# Nanobody variants against a MarR family transcriptional regulator

The target was a DNA-binding MarR family transcriptional regulator from Actinomycetes.

Target sequence: MTSAAAAGSAAERARASSEVRHARHRLDDALHAPVRFSIAAALASVDEAEFAVVRDTVEISDSVLSRQVATLESAGYVKVRKGYVGKRPRTWLSLTRQGRTAWQGHLLALREIAGDPS

Starting nanobody, numbered sequentially along the chain: EVQLVESGGGVVQPGGSLRLSCAASGFTFSLWYMYWYRQAAGIERELIASIYPPNITIYVDSVKGRFTISRDNSENTMYLQMNSLRAEDTGLYYCTAEVFDLDDPDGDESTDYWGQGTLVTVSS

Modelled complex:
């Protein structure tokens, strides 16, 4: 019966659709929001970066960066270090160990959604 | 309103190259997640390349090394450079965008937008 073969195909398509939905649920909401994603990406490439450099790299305002960093800091993903260059106050940002692990897991989940989890 | 318009599809011989373009309007281009999908006849639509700000790109293995996704924020245009084309690359190529509400930083709520598709045919 061709119906049984078609039903098998439908079951395969349903299973594939369910797997994609499960991978998307593994996405970390703190990292998937576009501004926070961009901040994490910029910080993942370095040990530490000055606030102004991250602001300019992501192309956002001081207030947007400050708010999004607070969210990432609350998630345990970003560390804020305050100090001075000469007499001028400066703020540096870095991913924590937890943040780097979460970032790599997030990128892996995105690859799984693309259908090539390697 | 968000609109995505693909162009650049056509007929090429195996080993040839094409560059697809996706012109975007109705949103601030630099912060959104954008993707290329393709669909061959009788097969499910397949995500093949992704670009995330500031410039993170992800590819499926079957196109890695041959295809390059890129974007030009000043032109609000995403590209897919396709080199070393094979018959298996034949299909309808869709530009897509995942657009988030910037005022909802906790939200995973997004709207997906799709272009109409541009046809790529690789045949000898």
């Amino acid at each position: 019966m061709t119906s049984a073969a078609a039903a098998g195909s439908a079951a395969e398509r349903a299973r594939a659709s369910s797997e994609v939905r499960h991978a998307r649920h593994r996405l970390d909401d703190a990292l998937h929001a576009p501004v926070r994603f961009s901040i994490a990406a910029a910080l993942a490439s370095v040990d530490e970066a000055e606030f102004a450099v991250v602001r300019d790299t992501v192309e956002i305002s001081d207030s947007v960066l400050s708010r999004q960093v607070a969210t990432l800091e609350s998630a345990g993903y970003v560390k804020v270090r305050k100090g001075y260059v000469g007499k001028r106050p400066r703020t540096w940002l870095s991913l924590t160990r937890q943040g780097r692990t979460a970032w790599q897991g997030h990128l892996l989940a995105l690859r799984e959604i693309a259908g090539d989890p390697s | 309103e968000v609109q995505l318009v693909e162009s650049g599809g056509g007929v090429v011989q195996p080993g040839g190259s094409l560059r697809l373009s996706c012109a975007a309007s109705g949103f601030t281009f630099s912060l959104w997640y954008m993707y290329w999908y393709r669909q061959a006849a009788g097969i499910e639509r397949e995500l093949i390349a992704s670009i995330y700000p500031p410039n993170i790109t992800i590819y499926v293995d079957s196109v890695k090394g041959r295809f390059t996704i890129s974007r030009d924020n000043s032109e609000n245009t995403m590209y897919l450079q396709m080199n070393s084309l094979r018959a298996e690359d034949t299909g309808l190529y869709y530009c897509t965008a995942e657009v988030f509400d910037l005022d909802d930083p906790d939200g995973d709520e997004s709207t997906d937008y799709w272009g109409q598709g541009t046809l790529v045919t690789v045949s000898s």

All structures and binding outcomes were computed, and none was measured.

## P53A and E98R

Following P53A and E98R, the binder was predicted to bind more weakly than the starting design. Binder P53, in CDR2, had only grazed target F37, S38 and A41, while E98, in CDR3, had formed a salt bridge with target R24. The mutant could not be placed reliably on the target. Arginine may have turned the attraction to R24 into repulsion, although its effect was not separated from that of losing the rigid proline. The starting design was retained.

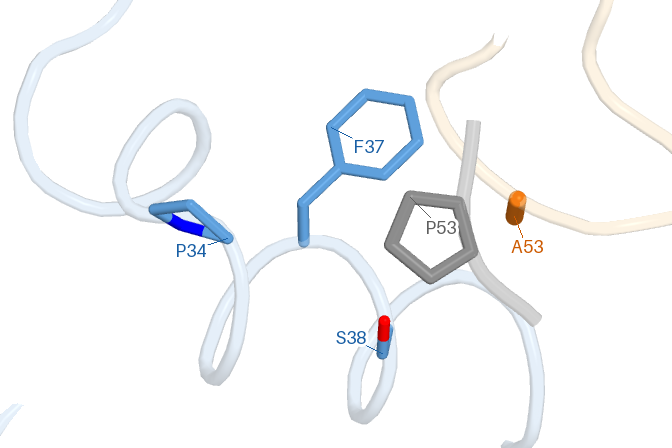
Binder P53A near target P34, F37 and S38, with the old side chain in gray, the new one in orange and target residues in blue. The close-ups each come from a single predicted structure, whose polar contacts are dashed; the text goes by what most predictions agree on, which may be fewer bonds.

## L31M

Predicted affinity increased following L31M, with the starting design as reference. In CDR1, the leucine had lightly touched target P34, V35, S38 and V58, and the methionine brushed only P34 and V35. The binder shifted, bringing its framework residues Y37, E44 and E46 against target S118, P117 and G115, respectively. Binder I56 lost its packing on target A41, but binder D61 no longer lay close to the like-charged target D116. The gain may have come from this repositioning, since the methionine's own contacts explained little. This mutant became the best design so far.

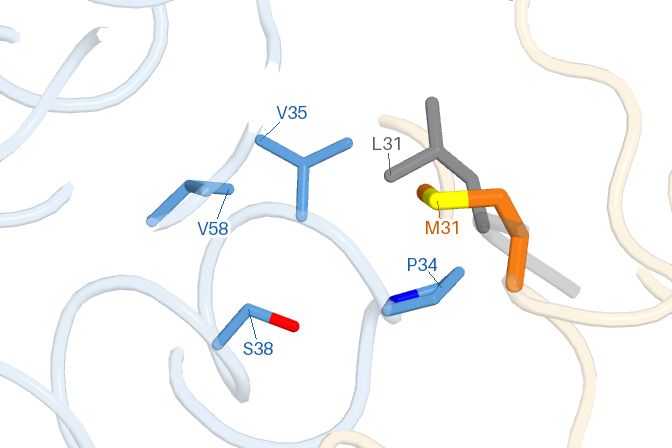
Binder L31M near target P34, V35, S38 and V58.

## Y33T and D106E

Per the model, Y33T with D106E probably lowered affinity greatly relative to the L31M design. Binder Y33, in CDR1, had hydrogen-bonded to the backbone of target H32 and packed against H32, P34 and F37. Binder D106, in CDR3, had made only glancing contact with target A33 and R36. No dependable complex emerged. Threonine is too short to reproduce the reach of tyrosine, a plausible cause that this pair alone could not establish. Neither mutation was kept.

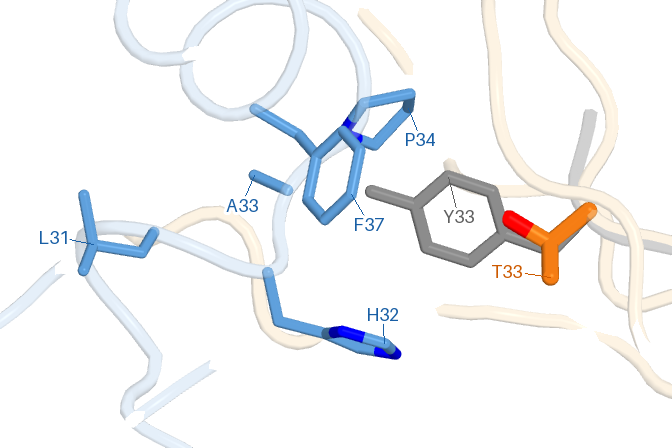
Binder Y33T, laid onto the earlier design's pose, with target L31, H32, A33, P34 and F37.

## I58L and P105E

Following I58L and P105E, the binder was expected to bind far more weakly than the best design so far. Binder I58, in CDR2, had rested against target helix residues L110 and R111, whereas P105, in CDR3, had no persistent target contact in that design. The mutant's position was uncertain. Altered branching at position 58 may have spoiled the fit, or loss of the proline may have loosened CDR3. Both mutations were dropped.

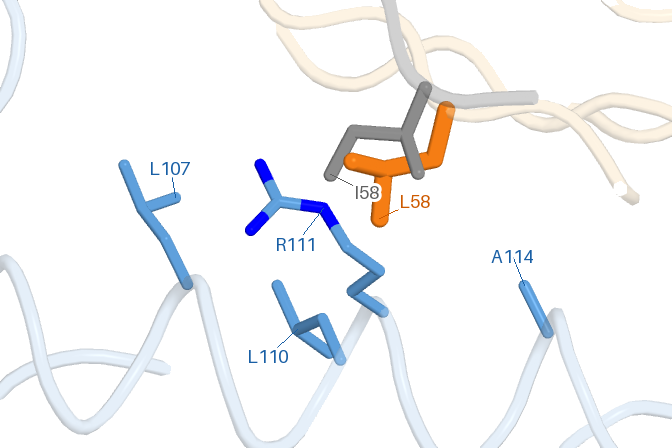
Binder I58L near target L107, L110, R111 and A114.

## F100I and P105T

Computed affinity decreased sharply following F100I and P105T, with the best design so far as reference. Binder F100 had lain against target P34, and aromatic rings generally pair well with proline. The mutant had no well-defined binding mode. Isoleucine removed that aromatic face while threonine removed a backbone constraint from the same loop, so either could have been responsible. Neither was carried forward.

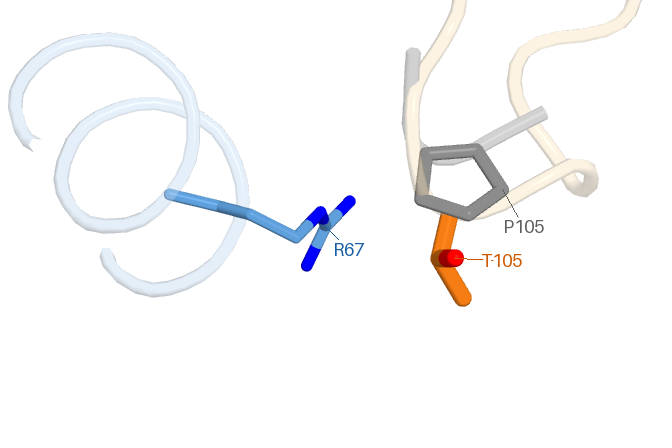
Binder P105T with target R67.

## M31W and Y52D

According to the model, M31W with Y52D probably weakened binding by a large margin. Binder M31 had just reached target P34 and V35, while Y52, in CDR2, had packed against target F37 and L110. The model could not settle on a complex. A short, charged aspartate would suit those hydrophobic partners poorly, although crowding by the tryptophan could also have contributed. The L31M design remained the best so far.

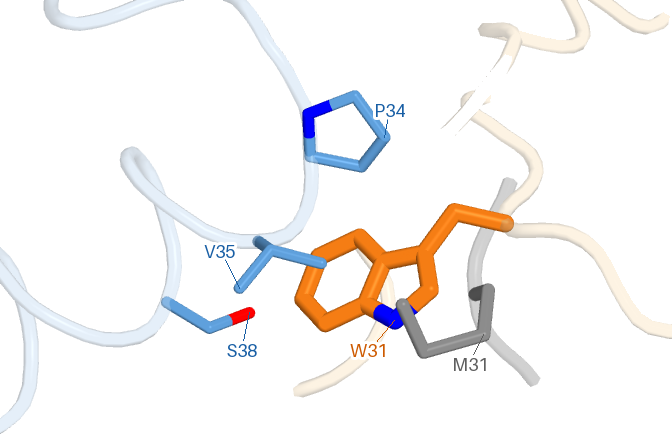
Binder M31W, laid onto the earlier design's pose, with target P34, V35 and S38.

## Y35W and G107Y

Following Y35W and G107Y, the binder was predicted to bind much more weakly. Binder Y35 had only skimmed target R24, and G107, in CDR3, had lacked a stable partner on the target. These sparse contacts did not explain the result, and the mutant could not be positioned with confidence. Both mutations added bulk, which might have disturbed the binder's loop conformations. Both were discarded.

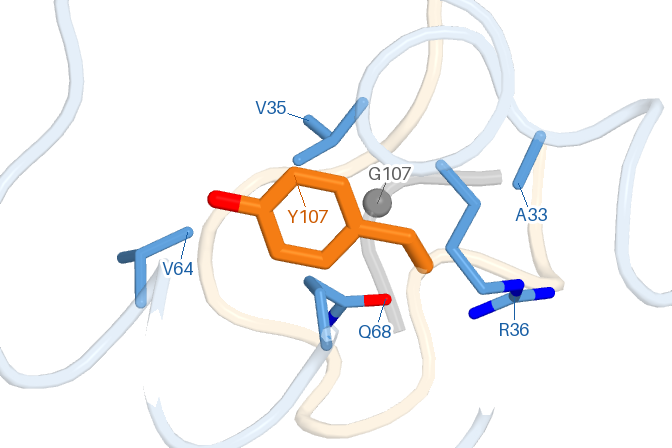
Binder G107Y with target A33, V35, R36, V64 and Q68.

## Y52F and I58F

Relative to the best design so far, modelled affinity fell steeply following Y52F and I58F. Binder Y52 and I58 had shared target L110, with Y52 also contacting F37 and I58 contacting R111. No trustworthy arrangement was obtained, even though both new side chains were hydrophobic. This suggested that hydrophobicity alone was insufficient here, but the missing hydroxyl at position 52 could not be distinguished from the larger ring at 58. Neither mutation was retained.

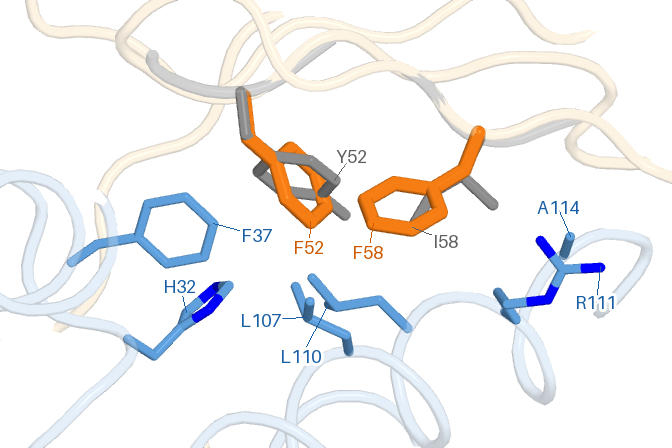
Binder I58F and Y52F, laid onto the earlier design's pose, with target H32, F37, L107, L110, R111 and A114.

## Y33T

Per the model, Y33T alone probably lowered affinity greatly. The binder again had no reliable placement, showing that this mutation was damaging in the prediction even without D106E. Threonine retains a hydroxyl, but presumably could neither reach the backbone of target H32 nor cover P34 and F37 as the tyrosine ring had. Y33 was kept.

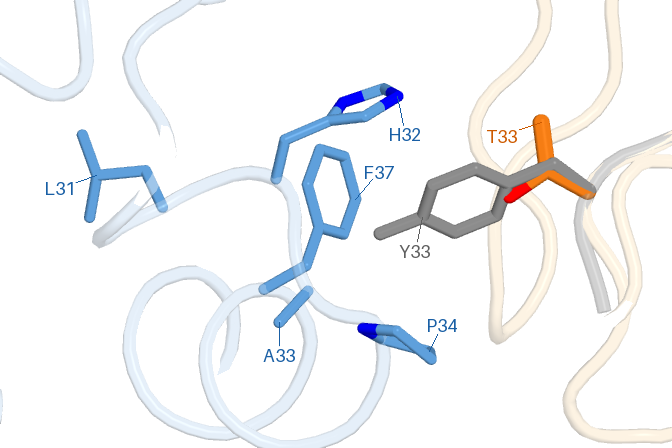
Binder Y33T, superimposed on the earlier design's pose, with target L31, H32, A33, P34 and F37.

## G107A

Following G107A, the binder was expected to bind far more weakly than the best design so far. Binder G107 had made no lasting target contact, and the mutant's binding mode was unresolved, so contacts offered no explanation. Glycine permits backbone angles and tight turns that other residues disfavor. A need for such a shape in CDR3 would fit both this result and the earlier mutant containing G107Y. The glycine was retained.

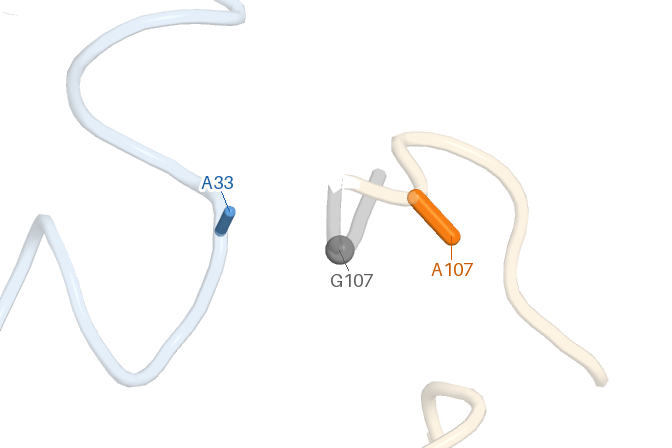
Binder G107A, laid onto the earlier design's pose, with target A33.

## Y33N and L102I

Predicted affinity decreased greatly following Y33N and L102I, with the L31M design as reference. Binder L102, in CDR3, had made only marginal contact with target V35, whereas Y33 had engaged target H32, P34 and F37. The mutant yielded no credible complex. A small, polar asparagine was unlikely to replace the ring's packing, though a contribution from L102I could not be excluded. The pair was not kept.

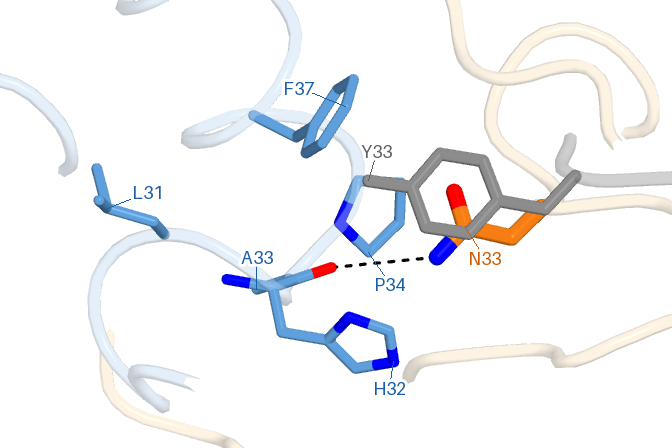
Binder Y33N near target L31, H32, A33, P34 and F37.

## E98D

In the model, E98D probably lowered affinity for the target. Binder E98 had formed a salt bridge with target R24, but the aspartate held no consistent contact. The binder also moved, losing the packing of its Y37, E44 and E46 against the target's C-terminal tail. Aspartate has the same charge but is one methylene shorter, which suggested that reach mattered at this position. E98 was retained.

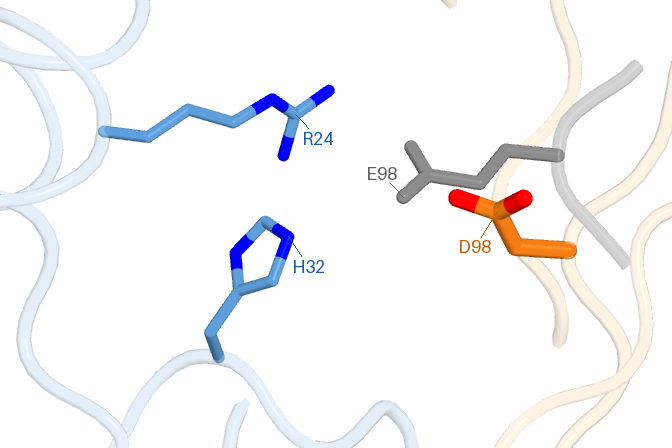
Binder E98D with target R24 and H32.

## Y33Q and D106I

Following Y33Q and D106I, the binder was computed to bind much more weakly, and its location on the target was uncertain. Glutamine can form hydrogen bonds but lacks the aromatic surface that binder Y33 had presented to target H32, P34 and F37. D106I also removed a negative charge that had lain at the edge of target R36. Either loss could have mattered, and both mutations were set aside.

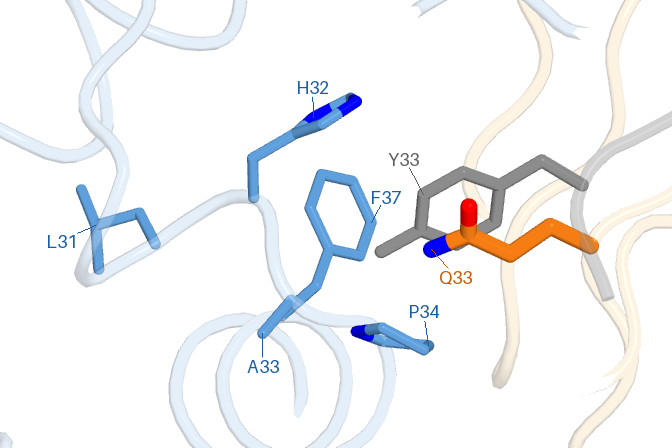
Binder Y33Q near target L31, H32, A33, P34 and F37.

## Y33L

Against the best design so far, predicted affinity dropped sharply following Y33L. No bound arrangement was well supported. Leucine preserves hydrophobic character, but has neither a flat ring to lay against target P34 and F37 nor a hydroxyl for the H32 backbone. Nonpolar bulk alone therefore appeared inadequate at binder position 33, and the tyrosine stayed.

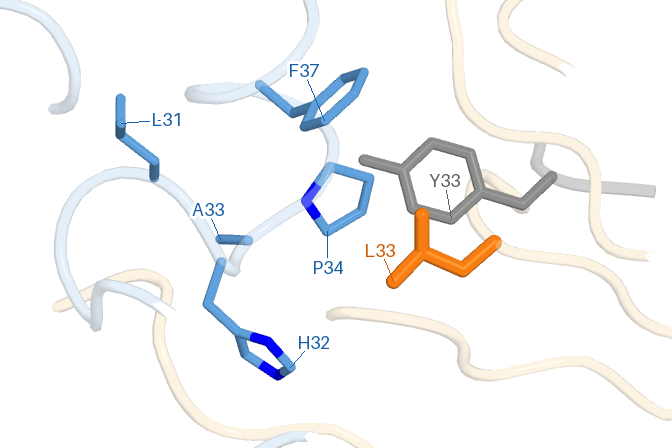
Binder Y33L near target L31, H32, A33, P34 and F37.

## I58V

Per the model, I58V probably reduced affinity. The valine still packed against target L110 but exchanged R111 for A114, and the repositioned binder lost its framework contacts with target G115, P117 and S118. Valine keeps the beta branching of isoleucine with one carbon fewer. Together with the paired mutants containing leucine or phenylalanine here, this suggested that the target helix favored the particular size and shape of isoleucine. I58 was kept.

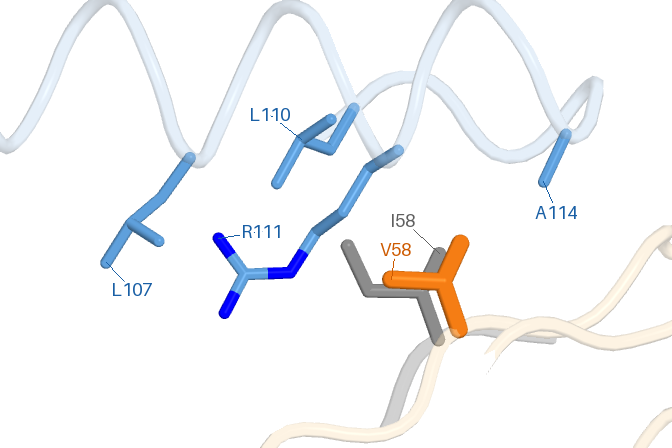
Binder I58V near target L107, L110, R111 and A114.

## W32Y and Y33F

Following W32Y and Y33F, the binder was predicted to bind more weakly. Binder F33 maintained packing against target H32, P34 and F37 and added A33, but the hydrogen bond to H32 was gone. Binder Y32 only grazed target P34, against which the larger tryptophan had packed. As the binder shifted, its F100 gained contact with target A33, while its Y37, E44 and E46 left the target's tail. The retained ring may have limited the damage, but the cost could not be divided between the mutations. Neither was adopted.

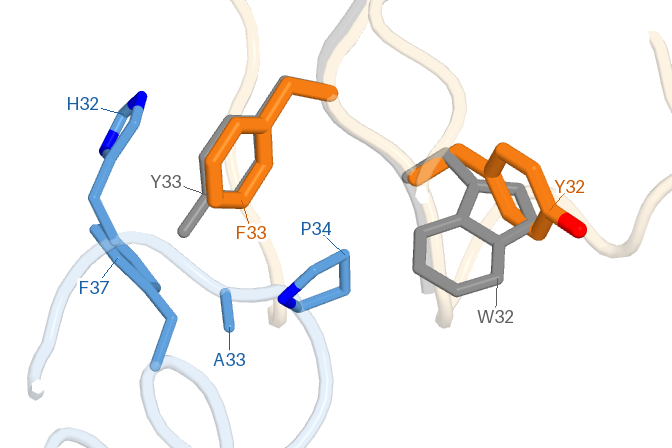
Binder Y33F and W32Y, with the old binder laid onto the new pose, near target H32, A33, P34 and F37.

## Y33I

Modelled affinity decreased following Y33I, with the best design so far as reference. The isoleucine packed only against target P34, giving up the hydrogen bond and the contacts with H32 and F37. In the altered pose, binder P53 gained packing on target P34 and a backbone hydrogen bond to S38, while binder W32, Y37 and E44 lost their packing. The new P53 contacts may have partly compensated, although it was unclear why isoleucine fared less badly than leucine. The L31M design remained the best so far.

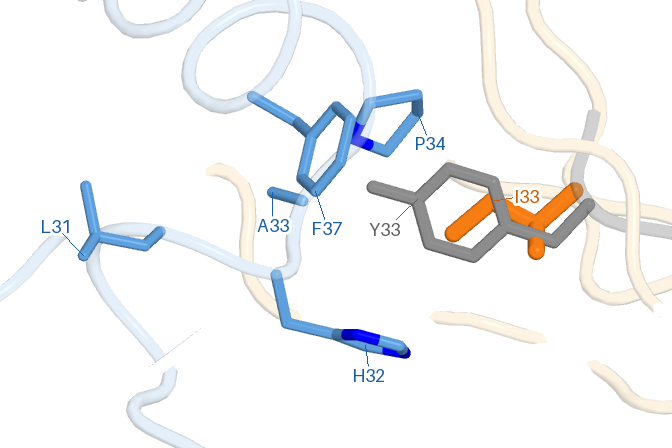
Binder Y33I near target L31, H32, A33, P34 and F37.

## P54M and D108S

According to the model, P54M with D108S probably boosted affinity greatly. Binder P54, in CDR2, had packed only against target A41, whereas the longer, flexible methionine spanned target S38, A41 and T57. Binder D108, in CDR3, had sat near the like-charged target D29, and the neutral serine removed that pairing without forming a stable contact of its own. The pose shifted, and binder P53 settled against target F37. Broader packing and reduced repulsion were both plausible causes, but neither mutation was tested alone. Both were carried forward.

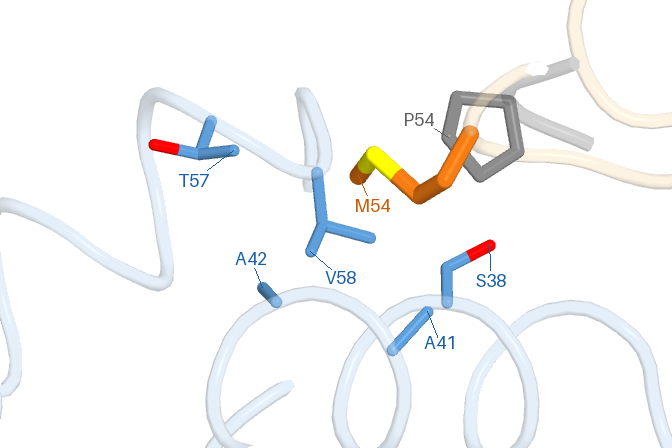
Binder P54M near target S38, A41, A42, T57 and V58.

## The design combining L31M, P54M and D108S

The best design overall carried L31M, P54M and D108S. It was predicted to bind far more strongly than the starting design, and its interface was modelled with moderate confidence.

Final sequence: EVQLVESGGGVVQPGGSLRLSCAASGFTFSMWYMYWYRQAAGIERELIASIYPMNITIYVDSVKGRFTISRDNSENTMYLQMNSLRAEDTGLYYCTAEVFDLDDPDGSESTDYWGQGTLVTVSS

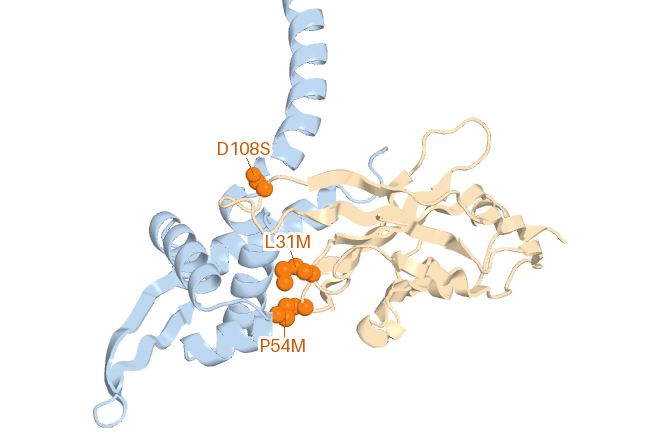
The whole final complex, with the target in pale blue, the binder in pale orange and side chains that differ from the start as orange spheres.

The predictions favored aromatic and hydrophobic side chains around target P34, supplied by binder M31, W32, Y33 and F100. The clearest preference was for tyrosine at position 33, which combined ring packing with a hydrogen bond to the target H32 backbone. In CDR2, binder Y52, P53, I56 and I58 covered the helical surface formed by target F37, W103, L110 and R111, and M54 extended the packing to target S38, A41 and T57. The binder framework, including Y37, E44, E46 and L47, lay along the target's C-terminal tail, while binder D106 made a backbone hydrogen bond with target R36.

In CDR3, the predictions favored glycine at 107 and, alongside M54, a neutral residue at 108. Glutamate was preferred at 98, although its salt bridge was not among the final contacts. Single mutants argued against removing the ring at 33, shortening I58 or E98, and adding a side chain at 107. Paired mutants argued, less directly, against a charge at 52, a positive residue at 98 and loss of the aromatic ring at 100.